# Side-chain choices in an antibody against a bacterial R3H domain-containing protein

The starting design is an antibody Fv, made of a VH and a VL chain, that sits against a helical face and adjoining loop of a bacterial R3H domain-containing protein.

Target sequence: MEEKVTKTAEEILVKILTLLGLEFKIESVPKEDCGKEWIEFQITTPEPGFIIGYHGQTLRDLEFLVNLAVFRKIGQWARIVLNVGEYQERRENFLKTLALKTAEKAKFLKEPIALSPMPGKERRIVHLALQEDSAVKTESAGEGEKRKVVIYPNNSSLPTN

Starting design: VH: QVQLVQSGAEVKKPGASVKVSCKASGYTFTDDHINWMRQAPGQGLEWMGWIWPKERTATYADKFQGRVTFTLDTSISTAYMELSRLRSDDTAVYYCARLDLQRVYMAYWGQGTLVTVSS VL: DVVMTQSPLSLPVTLGQPASISCRSSQSYDFEFWSLLLHWYLQKPGQSPQLLIYLLSNRYSGVPDRFSGSGSGTDFTLKISRVEAEDVGVYYCMQMFMSSFTFGQGTKLEIK

Backbone model:
Amino acid sequence: MEEKVTKTAEEILVKILTLLGLEFKIESVPKEDCGKEWIEFQITTPEPGFIIGYHGQTLRDLEFLVNLAVFRKIGQWARIVLNVGEYQERRENFLKTLALKTAEKAKFLKEPIALSPMPGKERRIVHLALQEDSAVKTESAGEGEKRKVVIYPNNSSLPTN
Amino acid sequence: QVQLVQSGAEVKKPGASVKVSCKASGYTFTDDHINWMRQAPGQGLEWMGWIWPKERTATYADKFQGRVTFTLDTSISTAYMELSRLRSDDTAVYYCARLDLQRVYMAYWGQGTLVTVSS
Amino acid sequence: DVVMTQSPLSLPVTLGQPASISCRSSQSYDFEFWSLLLHWYLQKPGQSPQLLIYLLSNRYSGVPDRFSGSGSGTDFTLKISRVEAEDVGVYYCMQMFMSSFTFGQGTKLEIK
């Protein structure tokens, strides 16, 4: 069943990407986390932005279409996840890691720390990575190309004594 | 034109089994799932599972795994649901419904089959 | 397994007034795809359930345009812009997730 699902999904995905006129390479990877299983397709292409689209909308639509087409052929829902461009995923993970490490440093030093300037999309990744950490707050500061995230340790997370 | 016609009401004792039939017409029987649901008196709908005649594959809801079996007779476009080791809380109206695999919805349901389990 | 929680469970409405029924999934989904597989049914007294809305927001054939469905993530809503007498019954959301279907508990709509 898993092999049939993977082959079916691959055929559908290849057909769609070919019809879009894209150069691509795909690789399927079975994944498991906390008892949940899925098949992840890693799509490598010179034009990752075309597949990702605005805020990832195109990627989510493609993922839906592939899952629906698999369901129509196999008669069972599968969990097919699409990833595009290792660069975008590595950059996002790097920013999340940087945000977390910098927040811990700011808490330890009890001083604000500014990250390097970055585009608004990337600043949002940093803000979201820290939004559940009650020991810090984040603010964007600066103008235009110099706009950056500053991570402030929050006095409310420190002993009040 | 699509129609699902179920077998008549049944009265059973605890520990027995019941087999409800669902005869389909108006579409190609092997193309789509037959889903089974039940509804206890005054209660909501509960999904029991599905069977796909094309592949003869079935999926059962966890609650019913080991007690329910779905079978087919494709020569008469009929699906069957058998529930074993009946208890009084299995008293319910049992429904079959066609899941249209192309449109991804269940628009056609059988009329329901009341199964009463009493000592 | 997924649990679908409907609110309210009882909905008395004056004829001609709007009504709104919410449905919430207990499952945090890993992507938005699963939230699109949400359907709404109406069961009128003594009848089998009838399909109203499929795939989040699509009205089934013959369903009046006063019915609409929406939602995202784990939160879904069925709206009736102007309730009519024929709308009386029990409304169910149903989520498809992996191999499973899950119904909400039902919302009984009545004319007061």

All structures and outcomes here are model predictions, and none has been checked by experiment. Numbering runs sequentially along each chain, and antibody residues are marked VH or VL.

The VH loops gather around target residues Phe71 to Trp77. The first VL loop lays hydrophobic side chains against target Phe64 and Trp77, while VL Asp30 and VL Glu32 form salt bridges with target Arg79 and Arg60, respectively. This design is the current lead until a variant outranks it.

## 1. VH Val104Leu

VH Val104Leu is predicted to be harmful. Valine rests against target Phe71 and Trp77, whereas the leucine design cannot be placed reliably on the target. Leucine is also hydrophobic but reaches farther, so it may fit poorly beside these rings. Valine stays.

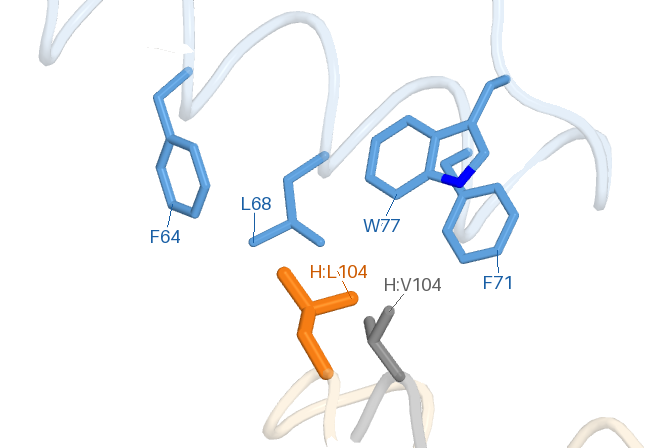
VH Val104Leu is shown with the old side chain in gray, the new one in orange, and target Phe64, Leu68, Phe71 and Trp77 in blue. Each close-up shows one of several predicted models, with close polar atoms joined by dashes; a bond that most other predictions lack is treated as absent in the text.

## 2. VL Met96Leu

VL Met96Leu is expected to hurt and is set aside. Methionine only grazes target Trp77, and with leucine no dependable arrangement of the complex emerges. Perhaps the shorter, branched side chain fills this space less well, though so faint a contact explains little.

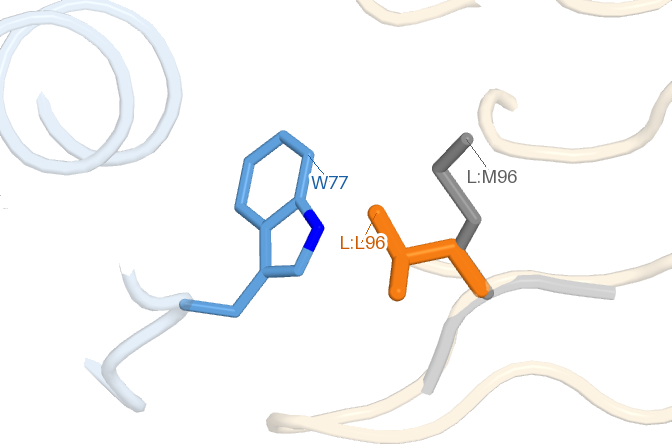
VL Met96Leu is overlaid on the earlier design's pose beside target Trp77.

## 3. VH Leu101Gln

The substitution VH Leu101Gln is predicted to be harmful. Leucine lies against target Phe71, while glutamine leaves the antibody's placement uncertain. A polar amide is probably a poorer partner for that nonpolar ring, and leucine is retained.

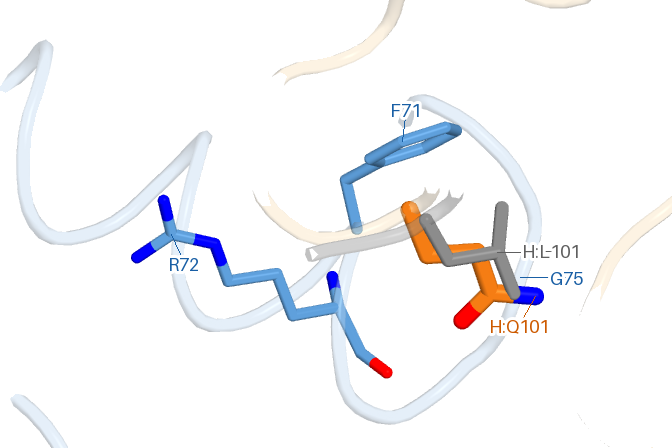
VH Leu101Gln is overlaid on the earlier design's pose with target Phe71, Arg72 and Gly75.

## 4. VH His33Ala

VH His33Ala is expected to hurt. Histidine hydrogen-bonds to the backbone of target Gly75, which alanine's methyl group cannot do. The variant has no convincing docked position, suggesting that histidine helps locate the target loop. The starting design remains the current lead.

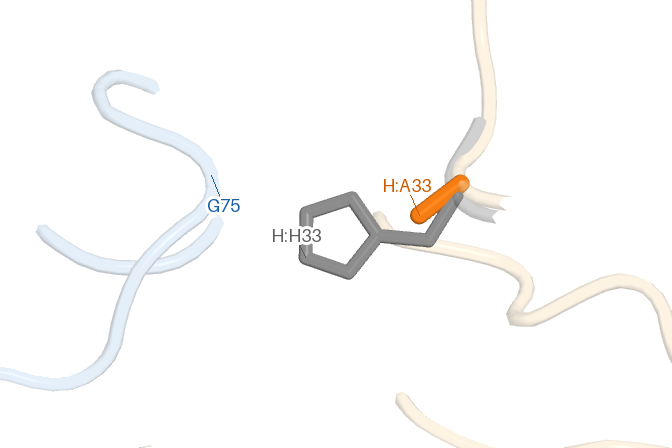
VH His33Ala is overlaid on the earlier design's pose next to target Gly75.

## 5. VL Phe33Trp

VL Phe33Trp is predicted to be helpful. Both side chains nestle against target Phe64, Asn67 and Trp77. Since the partners are unchanged, the gain plausibly comes from the larger indole ring covering the same patch more fully. This design becomes the current lead.

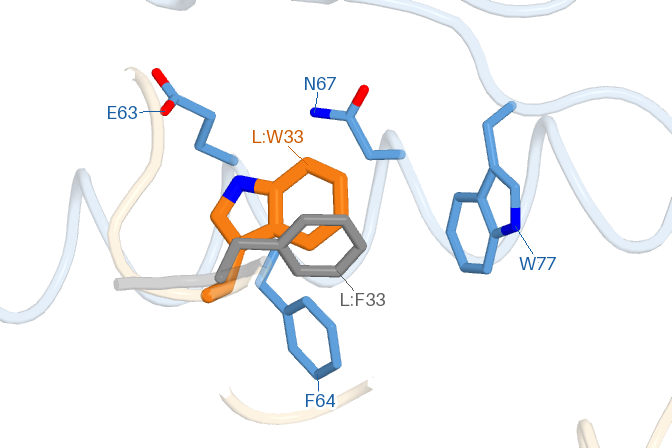
VL Phe33Trp appears with target Glu63, Phe64, Asn67 and Trp77, with the old binder laid onto the new pose.

## 6. VL Asp30Trp

VL Asp30Trp is predicted to be harmless, ranking about level with the current lead. In that lead's model, the aspartate's salt bridge is with target Lys36. Tryptophan gives up the charge pairing but lies against target Lys36 and Trp38, so added packing may offset the loss. Aspartate is kept.

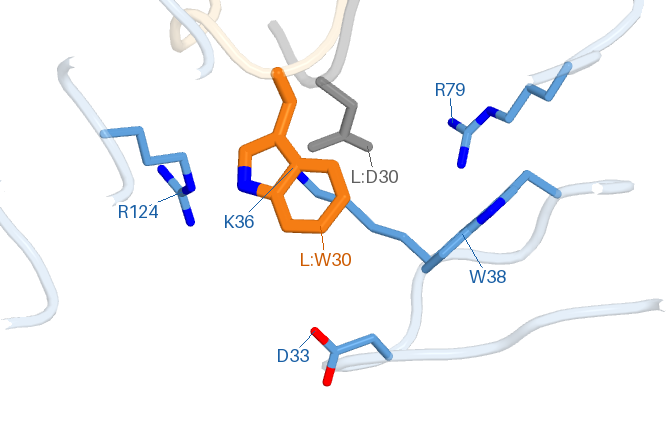
VL Asp30Trp is shown with target Asp33, Lys36, Trp38, Arg79 and Arg124.

## 7. VL Ser28Gly

VL Ser28Gly is expected neither to help nor to hurt. Serine just brushes target Arg124, and glycine makes no lasting contact. Elsewhere, VH His33 gains contact with target Phe71, while VL Asp75 loses a salt bridge to target Arg147. The serine side chain seems to matter little, and the current lead stands.

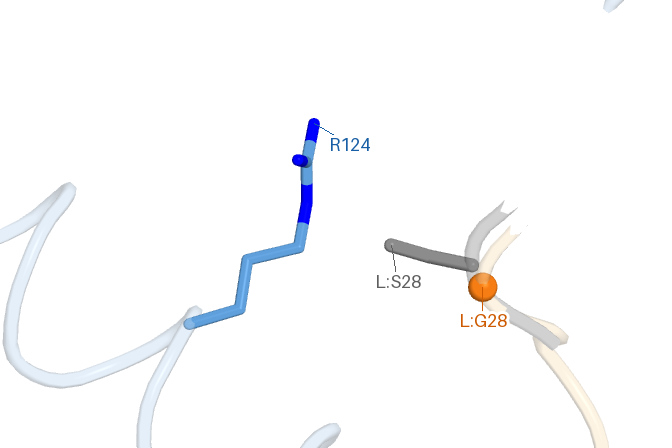
VL Ser28Gly is shown beside target Arg124.

## 8. VL Phe31Arg

VL Phe31Arg is expected to help. Phenylalanine leans on target Arg79 and Val81. Arginine keeps the valine contact and adds a salt bridge to target Glu63, although it also approaches the like charge of target Lys121. In addition, VH Trp50 picks up packing against target Gln76, and VL Glu32 against target Arg60.

Arginine probably suits this mixed surface because its hydrocarbon stem can pack while its charged tip pairs with the acid. The substitution joins VL Phe33Trp in the current lead.

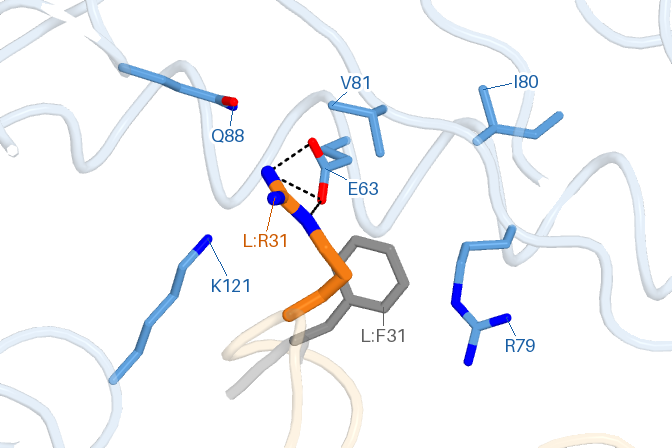
VL Phe31Arg is shown among target Glu63, Arg79, Val81 and Lys121.

## 9. VL Asp30Asn

VL Asp30Asn is predicted to be very harmful. In the current lead, aspartate forms a salt bridge with target Arg79. Asparagine, similar in shape but neutral, holds no stable contact.

Tryptophan is tolerated here in design 6, so charge cannot be the whole explanation. Asparagine may suffer because it offers no packing in exchange, or the acid may matter more now that VL Arg31 is its neighbor. Aspartate stays.

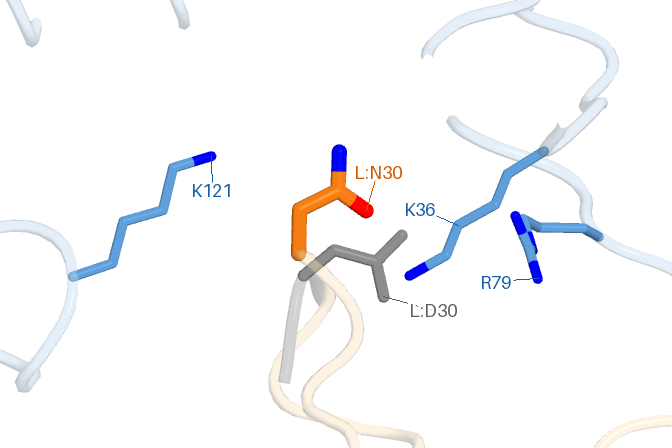
VL Asp30Asn is shown with target Lys36, Arg79 and Lys121.

## 10. VL Trp34Ile

The substitution VL Trp34Ile is predicted to be harmless, with no gain. Tryptophan touches target Trp77, whereas isoleucine has no consistent partner. The contact may be dispensable because other VL residues also cover that target ring. The current lead keeps tryptophan.

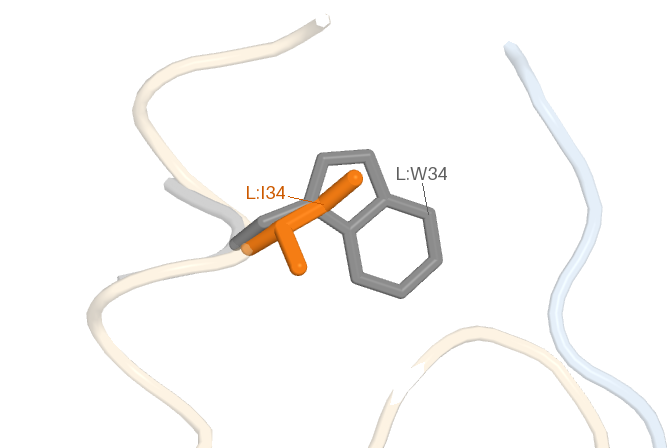
VL Trp34Ile is shown with the old binder laid onto the new pose and no target residue near enough to draw.

## 11. VL Ser99Asn

VL Ser99Asn is predicted to be helpful. Serine has no persistent contact, but asparagine reaches target Gln76 and Trp77 and hydrogen-bonds to the latter's backbone. The slightly longer polar side chain appears to bridge a gap to the target loop.

The VH contacts shift too. VH Trp50 moves from target Gln76 to Phe71, VH His33 settles against target Gly75, and VH Leu101 meets target Arg72, while VH Val104 loses target Phe71. The substitution is carried forward.

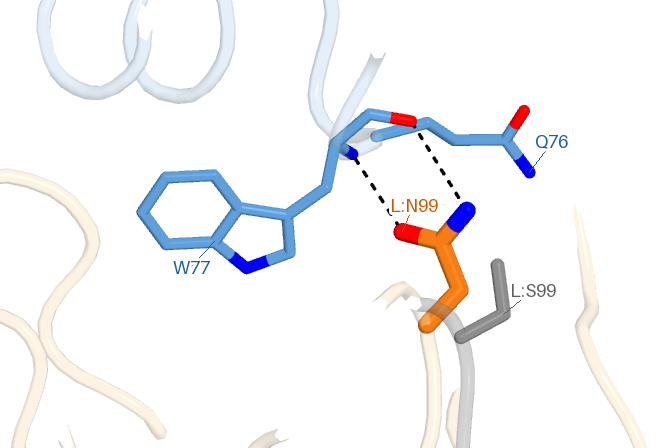
VL Ser99Asn is shown beside target Gln76 and Trp77.

## 12. VH His33Lys

VH His33Lys is expected to hurt. Lysine preserves both the packing and the backbone hydrogen bond at target Gly75, so its own contacts do not explain the result. Nearby, VH Trp50 loses target Phe71 and VH Leu101 loses target Arg72, though VH Val104 regains target Phe71. Taken with the alanine design, this suggests that histidine's compact ring supports the surrounding arrangement. Histidine remains.

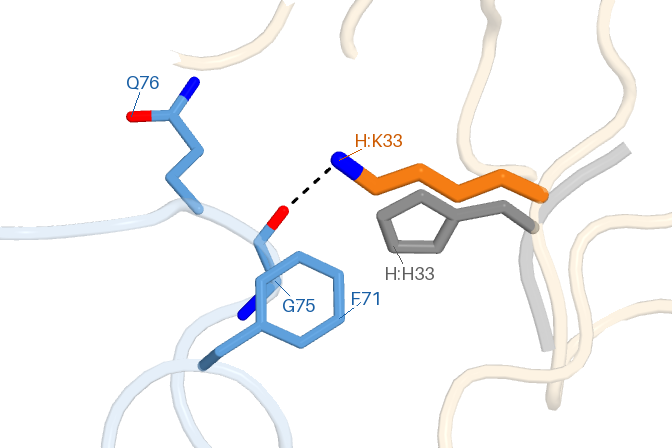
VH His33Lys is shown with target Phe71, Gly75 and Gln76.

## 13. VL Met96Phe

VL Met96Phe is expected to help. Methionine contacts only target Trp77, whereas phenylalanine spans target Phe71 and Trp77. VH Leu99 and VH Val104 also engage target Phe71, and VL Met98 meets target Trp77, although the backbone of VH Gln102 loses a hydrogen bond to target Arg72.

A broad, rigid ring probably completes this hydrophobic cluster in a way that neither methionine nor the leucine of design 2 can. This design becomes the current lead.

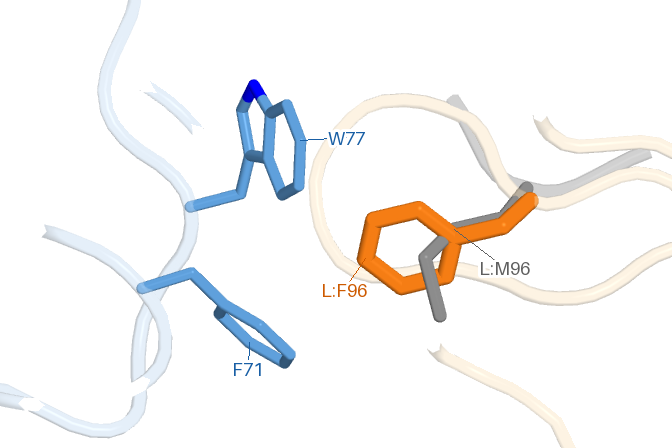
VL Met96Phe is shown with target Phe71 and Trp77.

## 14. VH Gln102Tyr

VH Gln102Tyr is predicted to be harmless but no improvement. Glutamine and tyrosine both rest against target Arg72, and the ring finds no additional partner. The position seems tolerant of either shape, and glutamine is retained.

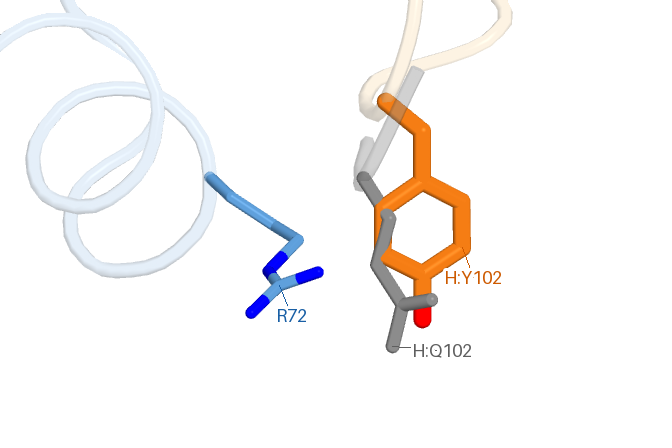
VH Gln102Tyr is shown next to target Arg72.

## 15. VL Asn99Tyr

VL Asn99Tyr is expected to hurt badly. In the current lead, asparagine hydrogen-bonds to target Gln76 and the backbone of target Trp77, and packs against both residues. Tyrosine keeps only the packing with target Trp77.

The losses spread: VH Thr59 gives up its hydrogen bond to target Gln76, VL Phe96 loses target Phe71, and VL Met98 loses target Trp77. Where serine seems too short, tyrosine is probably too bulky and cannot reproduce the amide's bonds. Asparagine stays.

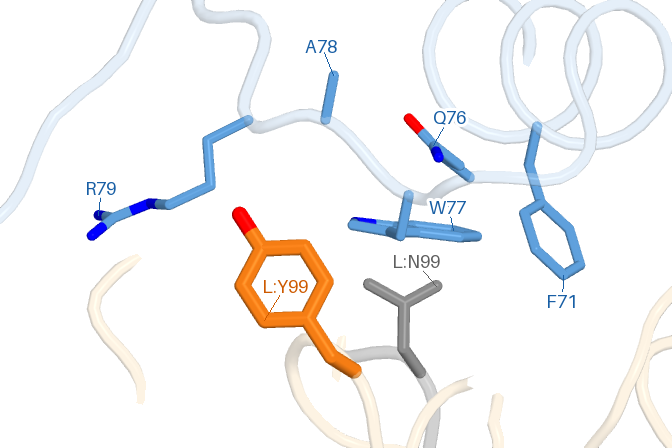
VL Asn99Tyr is shown among target Phe71, Gln76, Trp77, Ala78 and Arg79.

## 16. VH Leu99Ile

VH Leu99Ile is predicted to be neutral. Both isomers lie against target Phe71, suggesting that hydrophobic bulk matters more here than where the side chain branches. The current lead is unchanged.

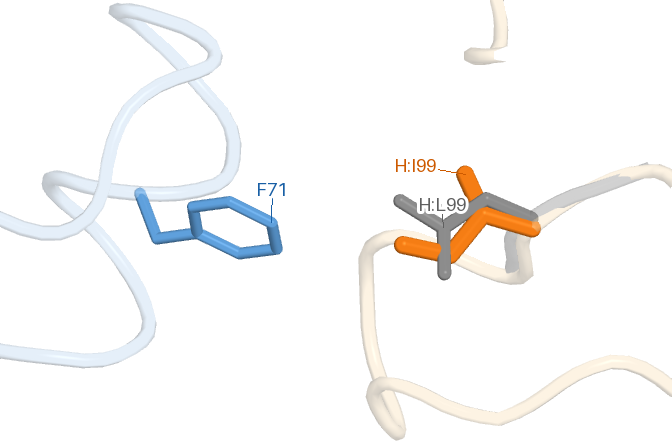
VH Leu99Ile is shown beside target Phe71.

## The best design and what the target wants

The best design carries VL Phe31Arg/Phe33Trp/Met96Phe/Ser99Asn with VH unchanged. It ranks far above the start, and its interface is predicted with confidence.

Final design: VH: QVQLVQSGAEVKKPGASVKVSCKASGYTFTDDHINWMRQAPGQGLEWMGWIWPKERTATYADKFQGRVTFTLDTSISTAYMELSRLRSDDTAVYYCARLDLQRVYMAYWGQGTLVTVSS VL: DVVMTQSPLSLPVTLGQPASISCRSSQSYDREWWSLLLHWYLQKPGQSPQLLIYLLSNRYSGVPDRFSGSGSGTDFTLKISRVEAEDVGVYYCMQFFMNSFTFGQGTKLEIK

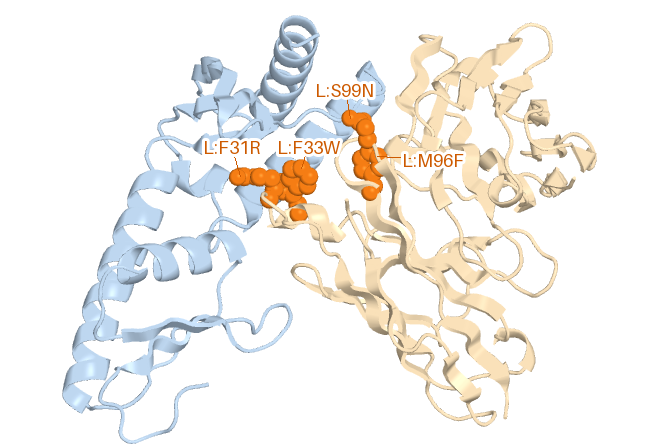
The whole final complex shows the target in pale blue, the binder in pale orange, and the side chains that differ from the start as orange spheres.

The predictions favor close hydrophobic cover over target Phe64, Phe71 and Trp77. Large aromatics serve well at VL Trp33 and VL Phe96, supported by aliphatic side chains at VH Leu101 and VH Val104, and by leucine or isoleucine at VH position 99.

Along the target loop from Gly75 to Trp77, they favor compact hydrogen-bonding side chains, namely VH His33 and VL Asn99. Complementary charges complete the site, with VL Asp30, Arg31 and Glu32 facing target Arg79, Glu63 and Arg60, respectively. VL positions 28 and 34 and VH position 102 tolerate the alternatives tried.

The models argue against leucine at VH position 104 or VL position 96, a polar amide at VH position 101, and alanine or lysine in place of VH His33. The largest predicted penalties come from neutralizing VL Asp30 without a compensating contact and from replacing the amide of VL Asn99 with a bulky ring.